Reshaping a nanobody interface with the ribonuclease VapC

The starting design was a nanobody of 113 residues, modelled with all three of its complementarity-determining regions (CDRs) and part of its framework against a largely helical face of the ribonuclease VapC from Verrucomicrobiota. Nothing was measured at the bench, and all structures and effects on binding described here were computed.

Target sequence: MIGCLLDTGPLVTLLDRAEPEHASVSNFLSHFQGYRLLTTGAVITEAFHFLSDVREGPERLVSFLAESATEVYDAFGPAALSTAARLMAKYADRPMDFADATLVWLAEQTGTDRVLTLDRRGFRAYRFGRSRRFHLVLDA

Starting nanobody sequence: QVQLQESGGGLVQAGGSLRLSCAASGNISIPFFMGWYRQAPGKEREFVAAISYDGITNYADSVKGRFTISRDNAKNTVYLQMNSLKPEDTAVYYCASILGGYWGQGTQVTVSS

Modelled complex:
Amino acid sequence: MIGCLLDTGPLVTLLDRAEPEHASVSNFLSHFQGYRLLTTGAVITEAFHFLSDVREGPERLVSFLAESATEVYDAFGPAALSTAARLMAKYADRPMDFADATLVWLAEQTGTDRVLTLDRRGFRAYRFGRSRRFHLVLDA
Amino acid sequence: QVQLQESGGGLVQAGGSLRLSCAASGNISIPFFMGWYRQAPGKEREFVAAISYDGITNYADSVKGRFTISRDNAKNTVYLQMNSLKPEDTAVYYCASILGGYWGQGTQVTVSS
Repeated sequence: MIGCLLDTGPLVTLLDRAEPEHASVSNFLSHFQGYRLLTTGAVITEAFHFLSDVREGPERLVSFLAESATEVYDAFGPAALSTAARLMAKYADRPMDFADATLVWLAEQTGTDRVLTLDRRGFRAYRFGRSRRFHLVLDA
Repeated sequence: QVQLQESGGGLVQAGGSLRLSCAASGNISIPFFMGWYRQAPGKEREFVAAISYDGITNYADSVKGRFTISRDNAKNTVYLQMNSLKPEDTAVYYCASILGGYWGQGTQVTVSS
């Protein structure tokens, strides 16, 4: 299976019917075969925050993670935090938020270059490893 | 954890109709995405249709306008209404829980000319 990093935007958009891109994200995920989803604790924390006011939002988030078997990586250790701080300084002009920084860290840890994100401006600019580019799976 | 059981396949003449059903059991959560795939002899399995929990549907171009996917969340069942069938639709049809990666055993659909 091919790894794909999961950002907060698509996750919240799938789980909140009121989001403008709900149908397009749902349509993409309806073809999501042969991929495994990877994300970080920071992304999950942010998703819970945004879904706290959505009807059954937290429960649906837990159900989605279980059904999709999404791998959640702990990005709160000292090395990950140091890397995130350096990345946020490097991309301060975007700006890069912490959750995005932890996804770039996860790309480094796993070699995963595919990302499911709605932050096109950010992820088109971010690099990891030896100046590797992200492949934004929603850009097809 | 999730078991998928297809039914409704069979032999039908071109221009005819069939309705496939897929009942999901084992897990009390309603799958976010259910779908149908098909595999003809000597070909790769191909996407046919999908439906989200919220009713968003998507179809392969080859079946658009002829096939309709629907679901009954209370019964945890998904349906594929197949109209205006063509010999090219002959295949084993598989129900899938798309995110969960679960597949049914398949049901044969044969469209004679």

Residues are numbered sequentially along each chain, without an antibody numbering scheme. In CDR1, the binder's Phe32 lay against target Leu15, Arg60, Ser63, Phe64 and Glu67, and its backbone formed a hydrogen bond with that glutamate. Its neighbour Phe33 met target Leu14, Ser26, Leu29 and Ser30. From CDR3, Leu99 reached Phe64, Glu67, Ser68 and the target's own Phe32. CDR2 supplied much of the polar contact, with Asp54 engaging target Arg17 and His22, and Asn58 hydrogen bonding to target Asn27 and His31. Each mutant was built on, and compared with, the best design up to that point, called the baseline.

Predicted binding by the Phe32Tyr/Ile98Leu/Leu99Pro mutant trailed far behind that of the baseline. The original residues had covered the target's Phe64 and Glu67 region and its Ser30, but the mutant could not be placed reliably, so its contacts were unknown. Proline restricts the backbone and may have distorted CDR3, although this mutant alone could not assign the blame.

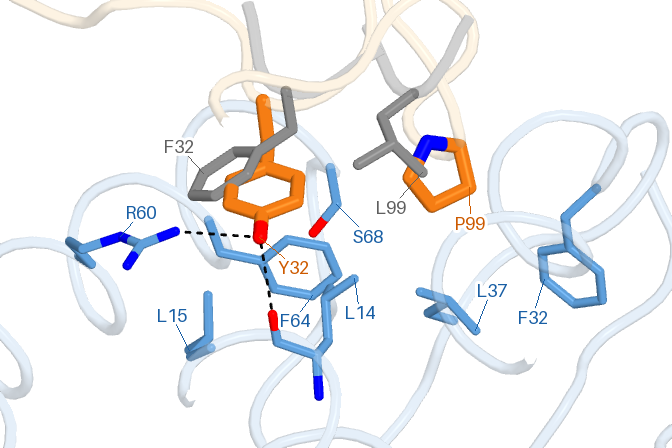
Phe32Tyr and Leu99Pro near target Leu15, Phe32, Arg60 and Phe64, with old side chains in gray, new ones in orange and target residues in blue. The close-ups each come from a single predicted structure, whose polar contacts are dashed; the description keeps to bonds found in a majority of the models.

For the Phe32Lys mutant, the interface was predicted to bind far worse. The phenyl ring had rested on target Leu15 and Phe64, beside Arg60, and with lysine no dependable arrangement emerged. A positive charge was probably a poor match for a partly nonpolar site already bordered by an arginine.

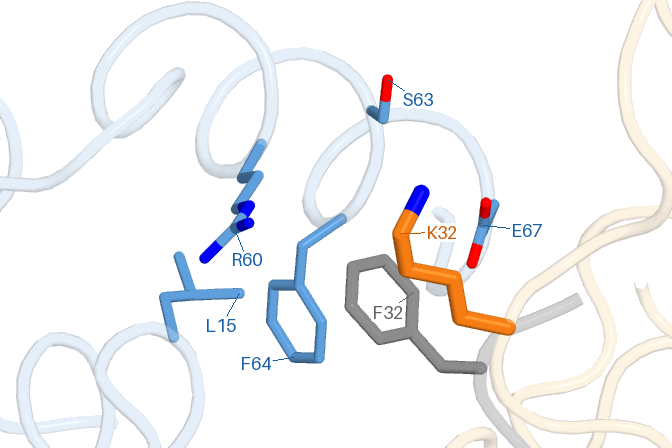
Phe32Lys with target Leu15, Arg60, Ser63, Phe64 and Glu67.

The Phe33Ile mutant was expected to bind the target about as well as the baseline. The smaller side chain kept target Leu29 and Ser30 but no longer reached Leu14 or Ser26. Elsewhere, binder Ser97 gained a hydrogen bond to target Glu67, while binder Leu99 drew away from target Phe32. An aromatic ring thus seemed dispensable at position 33, but a tie was not enough for a replacement to be kept.

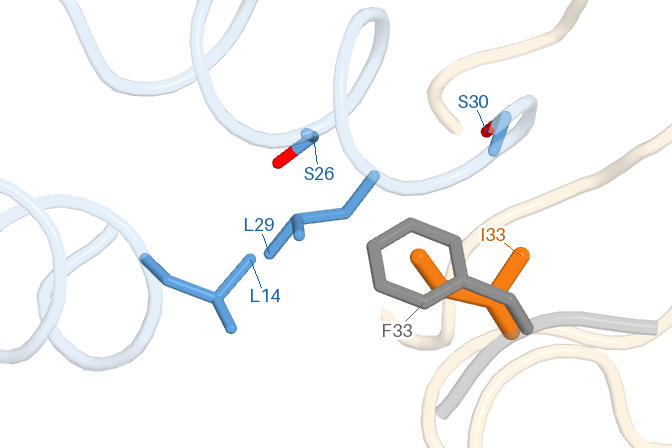
Phe33Ile with target Leu14, Ser26, Leu29 and Ser30.

Ile98Asn made computed binding little different. Isoleucine had leaned on target Ser30, whereas asparagine hydrogen bonded to the backbone of that residue and to target Gln33. Polar groups must give up bonds to water when they enter an interface, which may explain why the new hydrogen bonds brought no net benefit.

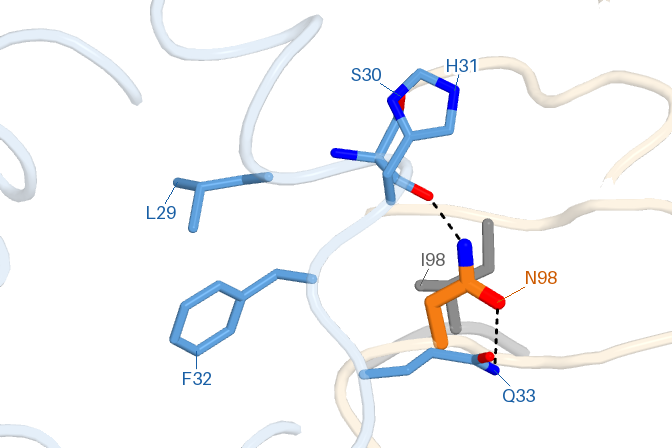
Ile98Asn beside the target stretch from Leu29 to Gln33.

With Phe33Trp, the modelled complex seemed more loosely bound. Tryptophan formed a hydrogen bond to the backbone of target Ser26 and added contact with Asn27, but lost Leu14, and binder Leu99 again left target Phe32. Isoleucine had suffered both losses without penalty, so the bulk of the indole was the likelier cause.

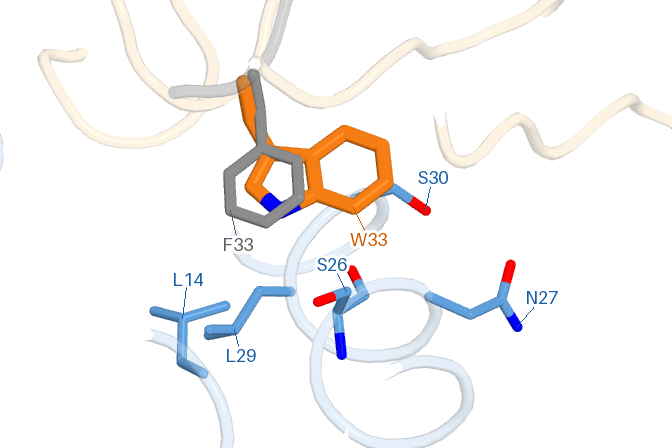
Phe33Trp with target Leu14, Ser26, Asn27, Leu29 and Ser30.

Predicted binding by the Gly100Leu mutant fell short of the baseline. Glycine in CDR3 had only grazed target Glu67, and leucine made fuller contact with it, so lost contact was not the explanation. The loop may have needed the flexibility of glycine, or a hydrocarbon may have been a poor neighbour for the carboxylate.

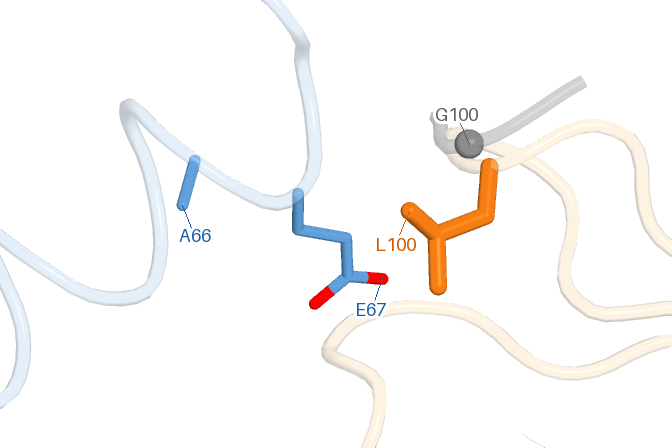
Gly100Leu beside target Ala66 and Glu67.

For the Phe32Trp/Leu99Arg/Gly100Tyr mutant, computed binding was far worse. All three original residues had lain near target Glu67, with Phe32 and Leu99 also sharing target Phe64, and the mutant found no trustworthy placement. Enlarging all three while adding a charge plausibly overcrowded this patch, though the individual effects could not be separated.

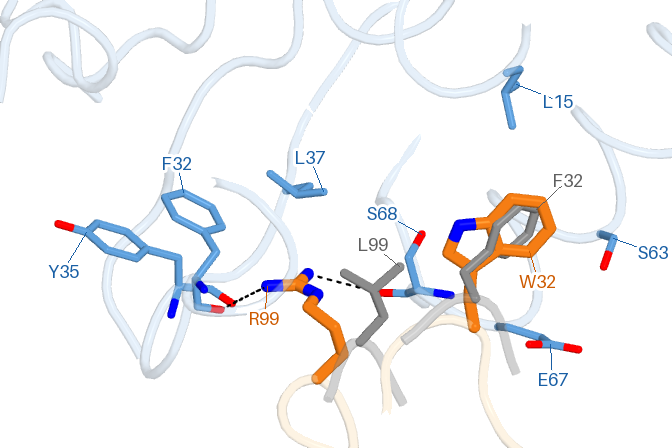
Phe32Trp and Leu99Arg among target Leu15, Phe32, Ser63, Glu67 and Ser68.

The Phe33Tyr mutant was predicted to bind the target worse. Tyrosine retained the contacts with target Leu14, Ser26, Leu29 and Ser30 and added a hydrogen bond to Ser26, so the contacts alone did not account for the decline. Together with the tryptophan result, it suggested that this site disfavored side chains larger and more polar than phenylalanine.

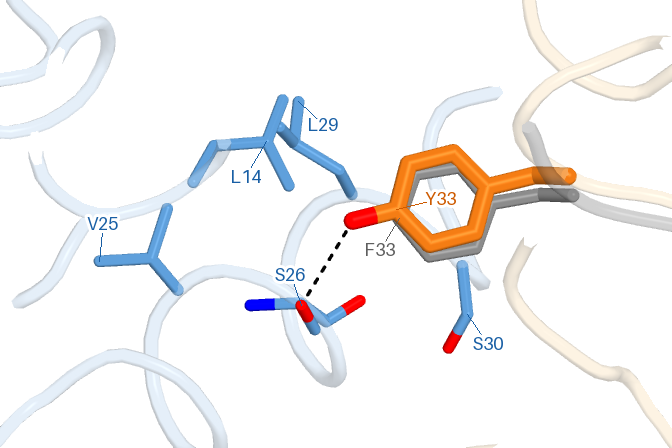
Phe33Tyr with target Leu14, Val25, Ser26, Leu29 and Ser30.

Pro31Tyr left predicted binding essentially unchanged. Proline had been at the fringe of target Glu67, and tyrosine settled against it. Binder Ile28 also reached that glutamate, and binder Phe32 reached target Leu14, but the wider contact conferred no evident advantage.

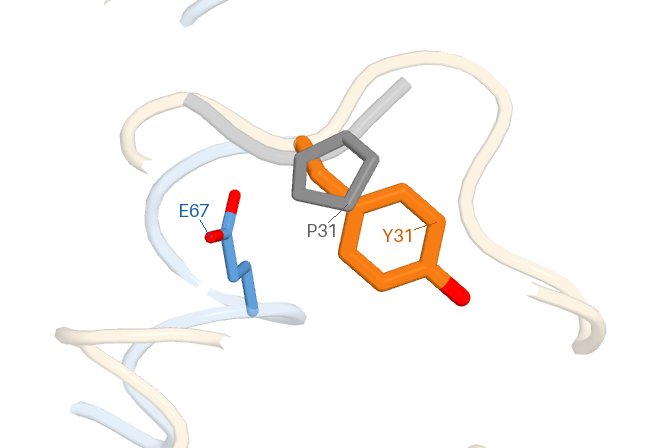
Pro31Tyr beside target Glu67.

With Phe32Tyr alone, the modelled complex seemed just as tightly bound. Tyrosine kept target Leu15 and the backbone hydrogen bond to Glu67, but its ring left Arg60, Ser63 and Phe64 for Leu14, whose backbone it hydrogen bonded. Binder Asp54 lost its bond to target His22. Because tyrosine was tolerated by itself, the large decline with Phe32Tyr/Ile98Leu/Leu99Pro probably involved the CDR3 replacements.

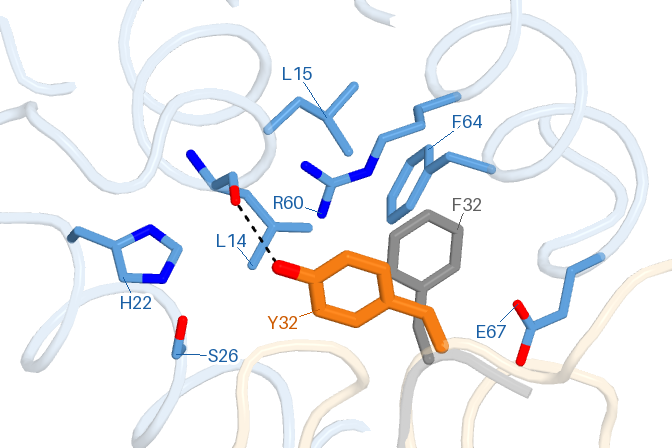
Phe32Tyr with target Leu14, Leu15, His22, Arg60, Phe64 and Glu67.

Computed binding by the Ile56Leu/Asn58Val/Leu99Met mutant resembled that of the baseline. Leu56 touched target Ala23 as isoleucine had. Val58 rested on target Asn27 but gave up the hydrogen bonds to Asn27 and His31, while Met99 preserved the leucine contacts and extended to target Leu29. Either each replacement was nearly neutral or their effects cancelled.

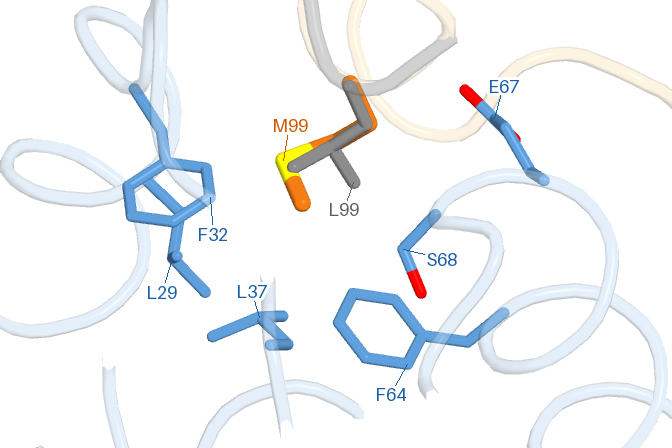
Leu99Met with target Leu29, Phe32, Leu37, Phe64, Glu67 and Ser68.

For the Ser29Asn mutant, the interface was expected to bind no differently. Both small polar side chains merely brushed target Ser63, leaving little to gain or lose. The starting design remained the baseline.

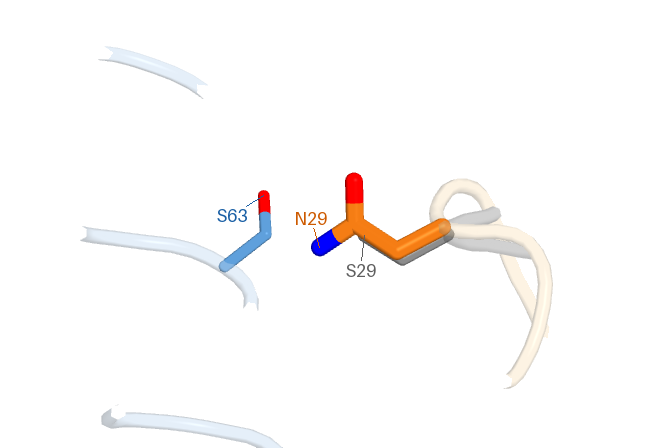
Ser29Asn beside target Ser63.

The Ser29Arg/Phe32Met/Ile98Leu mutant was predicted to bind the target better and became the baseline. Arg29 had no persistent partner at this stage. Met32 lost target Leu15 but kept the other contacts of phenylalanine, including the backbone hydrogen bond to Glu67. Leu98 moved from target Ser30 to Leu29 and bonded through its backbone to Gln33. The framework also engaged target Ser30, through a hydrogen bond from Tyr37 and contact from Phe47, while binder Phe33 left target Ser26 and Ser30. These scattered changes suggested that the nanobody had resettled, and no single replacement could be credited.

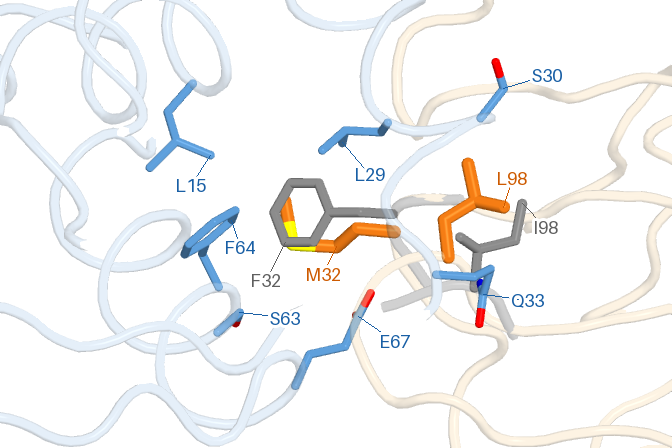
Phe32Met and Ile98Leu with target Leu15, Leu29, Ser30, Gln33, Phe64 and Glu67.

Asp54Gln made predicted binding far weaker. In the new baseline, the aspartate lay against target Arg17 and His22 and hydrogen bonded to the histidine. With glutamine, the position of the nanobody became uncertain. The replacement both lengthened the side chain and removed a negative charge near an arginine, and either could have mattered.

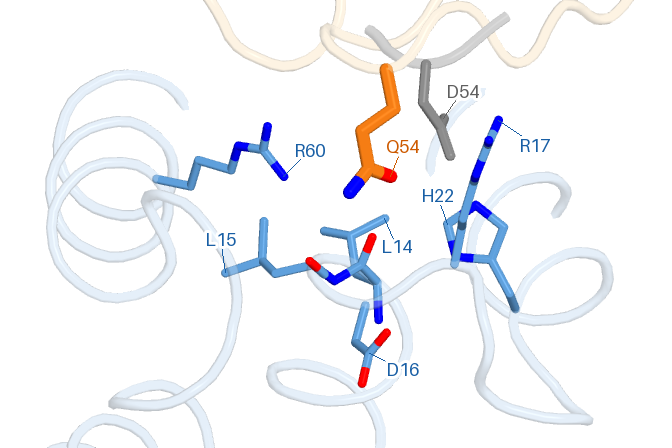
Asp54Gln near target Asp16, Arg17, His22 and Arg60.

With Phe33Leu, the modelled complex seemed more tightly bound, and the replacement was carried forward. Leucine held target Leu14 and Leu29 but gave up Phe64, which the ring had reached in this background. CDR1 redistributed its contacts: Ile28 met target Ala66 and Glu67, and Ile30 met target Glu56, while Pro31 and the Met32 side chain withdrew from Glu67. A compact nonpolar residue may have let the loop settle more favorably. Isoleucine had only tied, but it differed in branching and had been tried on another baseline.

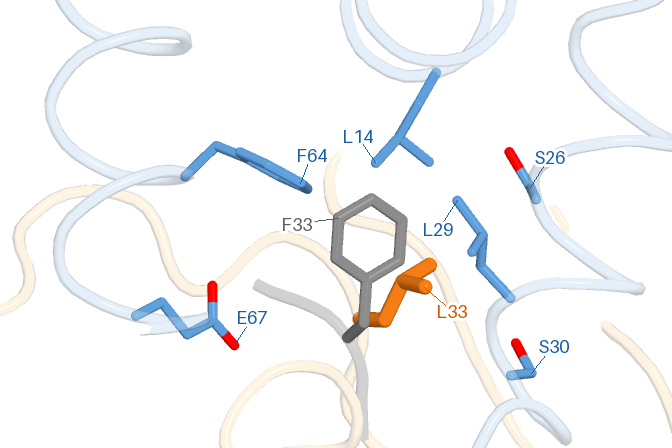
Phe33Leu with target Leu14, Ser26, Leu29, Ser30, Phe64 and Glu67.

Predicted binding by the Ser52Asn mutant surpassed that of the baseline, and this replacement was also kept. Serine in CDR2 had scarcely reached target His22 and Ser26, whereas asparagine hydrogen bonded to both, although binder Leu33 lost target Leu14. The longer side chain, whose amide can both donate and accept hydrogen bonds, apparently spanned a gap that serine could not.

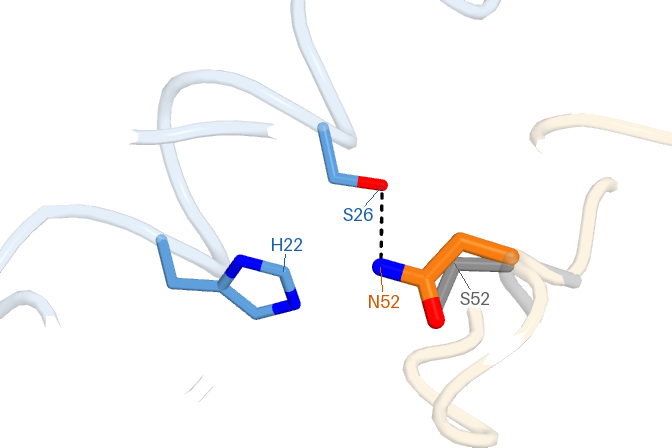
Ser52Asn with target His22 and Ser26.

For the Asp54Glu mutant, the interface was computed to bind far worse. Aspartate by now lay against target Arg17 and formed a salt bridge with Arg60, and glutamate formed salt bridges with both. In CDR1, however, Ile28 lost target Ala66, Arg29 lost a salt bridge it had acquired with target Glu56, and Ile30 also left Glu56. The extra methylene may have displaced the binder. Since glutamine had also fared badly, side-chain length seemed critical here even when the charge was preserved.

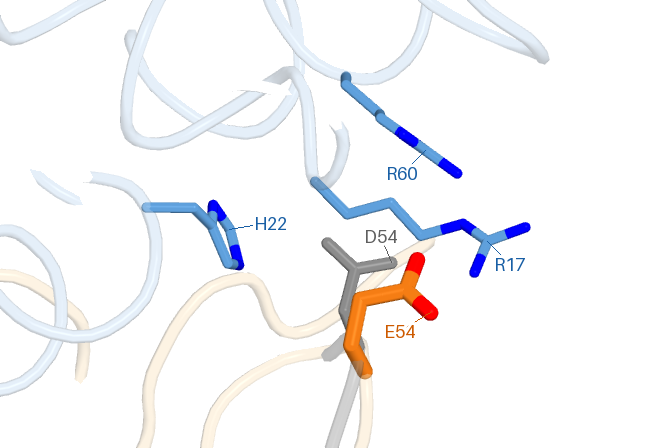
Asp54Glu with target Arg17, His22 and Arg60.

The Ile30Leu mutant was expected to bind the target worse and was not kept. Isoleucine had fitted against target Glu56, Glu59, Arg60 and Ser63, with a backbone hydrogen bond to Ser63, whereas leucine made no lasting contact. Binder Ile28 lost target Ala66 and Glu67, and binder Arg29 lost its salt bridge to Glu59. Added contacts from Met32 evidently did not compensate. Branching close to the backbone may have helped isoleucine hold this stretch of CDR1 against the helix.

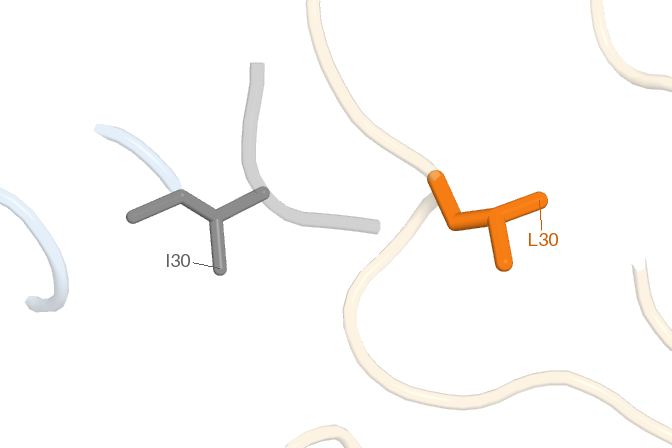
Ile30Leu, with the old binder superimposed on the new pose and no target residue near enough to be drawn.

The best design overall was therefore Ser29Arg/Phe32Met/Phe33Leu/Ser52Asn/Ile98Leu. It was predicted to bind far better than the starting nanobody, and its interface was modelled with confidence.

Final nanobody sequence: QVQLQESGGGLVQAGGSLRLSCAASGNIRIPMLMGWYRQAPGKEREFVAAINYDGITNYADSVKGRFTISRDNAKNTVYLQMNSLKPEDTAVYYCASLLGGYWGQGTQVTVSS

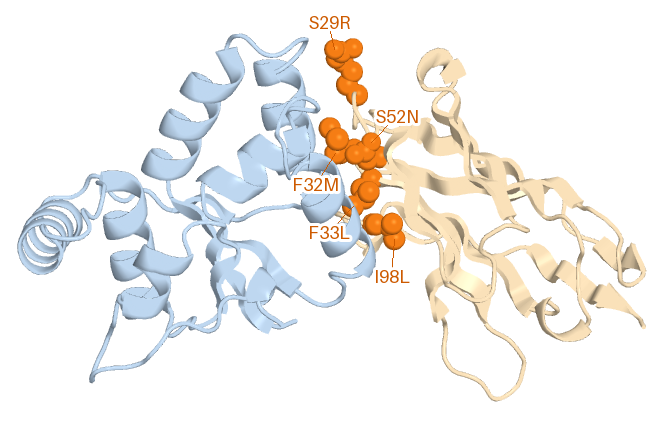
The whole final complex, with the target in pale blue, the binder in pale orange and side chains that differ from the start as orange spheres.

Against this target, the predictions favored a CDR1 that lay along the surface from Glu56 to Glu67. Binder Ile28 and Ile30 supplied close contact, Arg29 paired with target Glu56 and Glu59, and the backbones of residues 30 and 32 hydrogen bonded to target Ser63 and Glu67. Nonpolar side chains of moderate size suited the centre, with Met32 on target Leu14 and Leu15, Leu33 on target Leu29, and Leu99 on target Leu29 and Phe64. Binder Leu98, Tyr37 and Phe47 gathered around target Ser30, although Leu98, Arg29 and Met32 were shown to help only as a set. In CDR2, the predictions favored polar residues of just the right reach: asparagine at 52 for target His22 and Ser26, and aspartate at 54 for target Arg17 and Arg60.

They disfavored lysine at binder position 32, tyrosine or tryptophan at 33, longer side chains at 54, leucine at 30 or 100, and the combinations that put proline or arginine at 99. An added hydrogen bond or salt bridge did not by itself promise tighter predicted binding, and each had to be weighed against the fit of the side chain and the contacts lost elsewhere.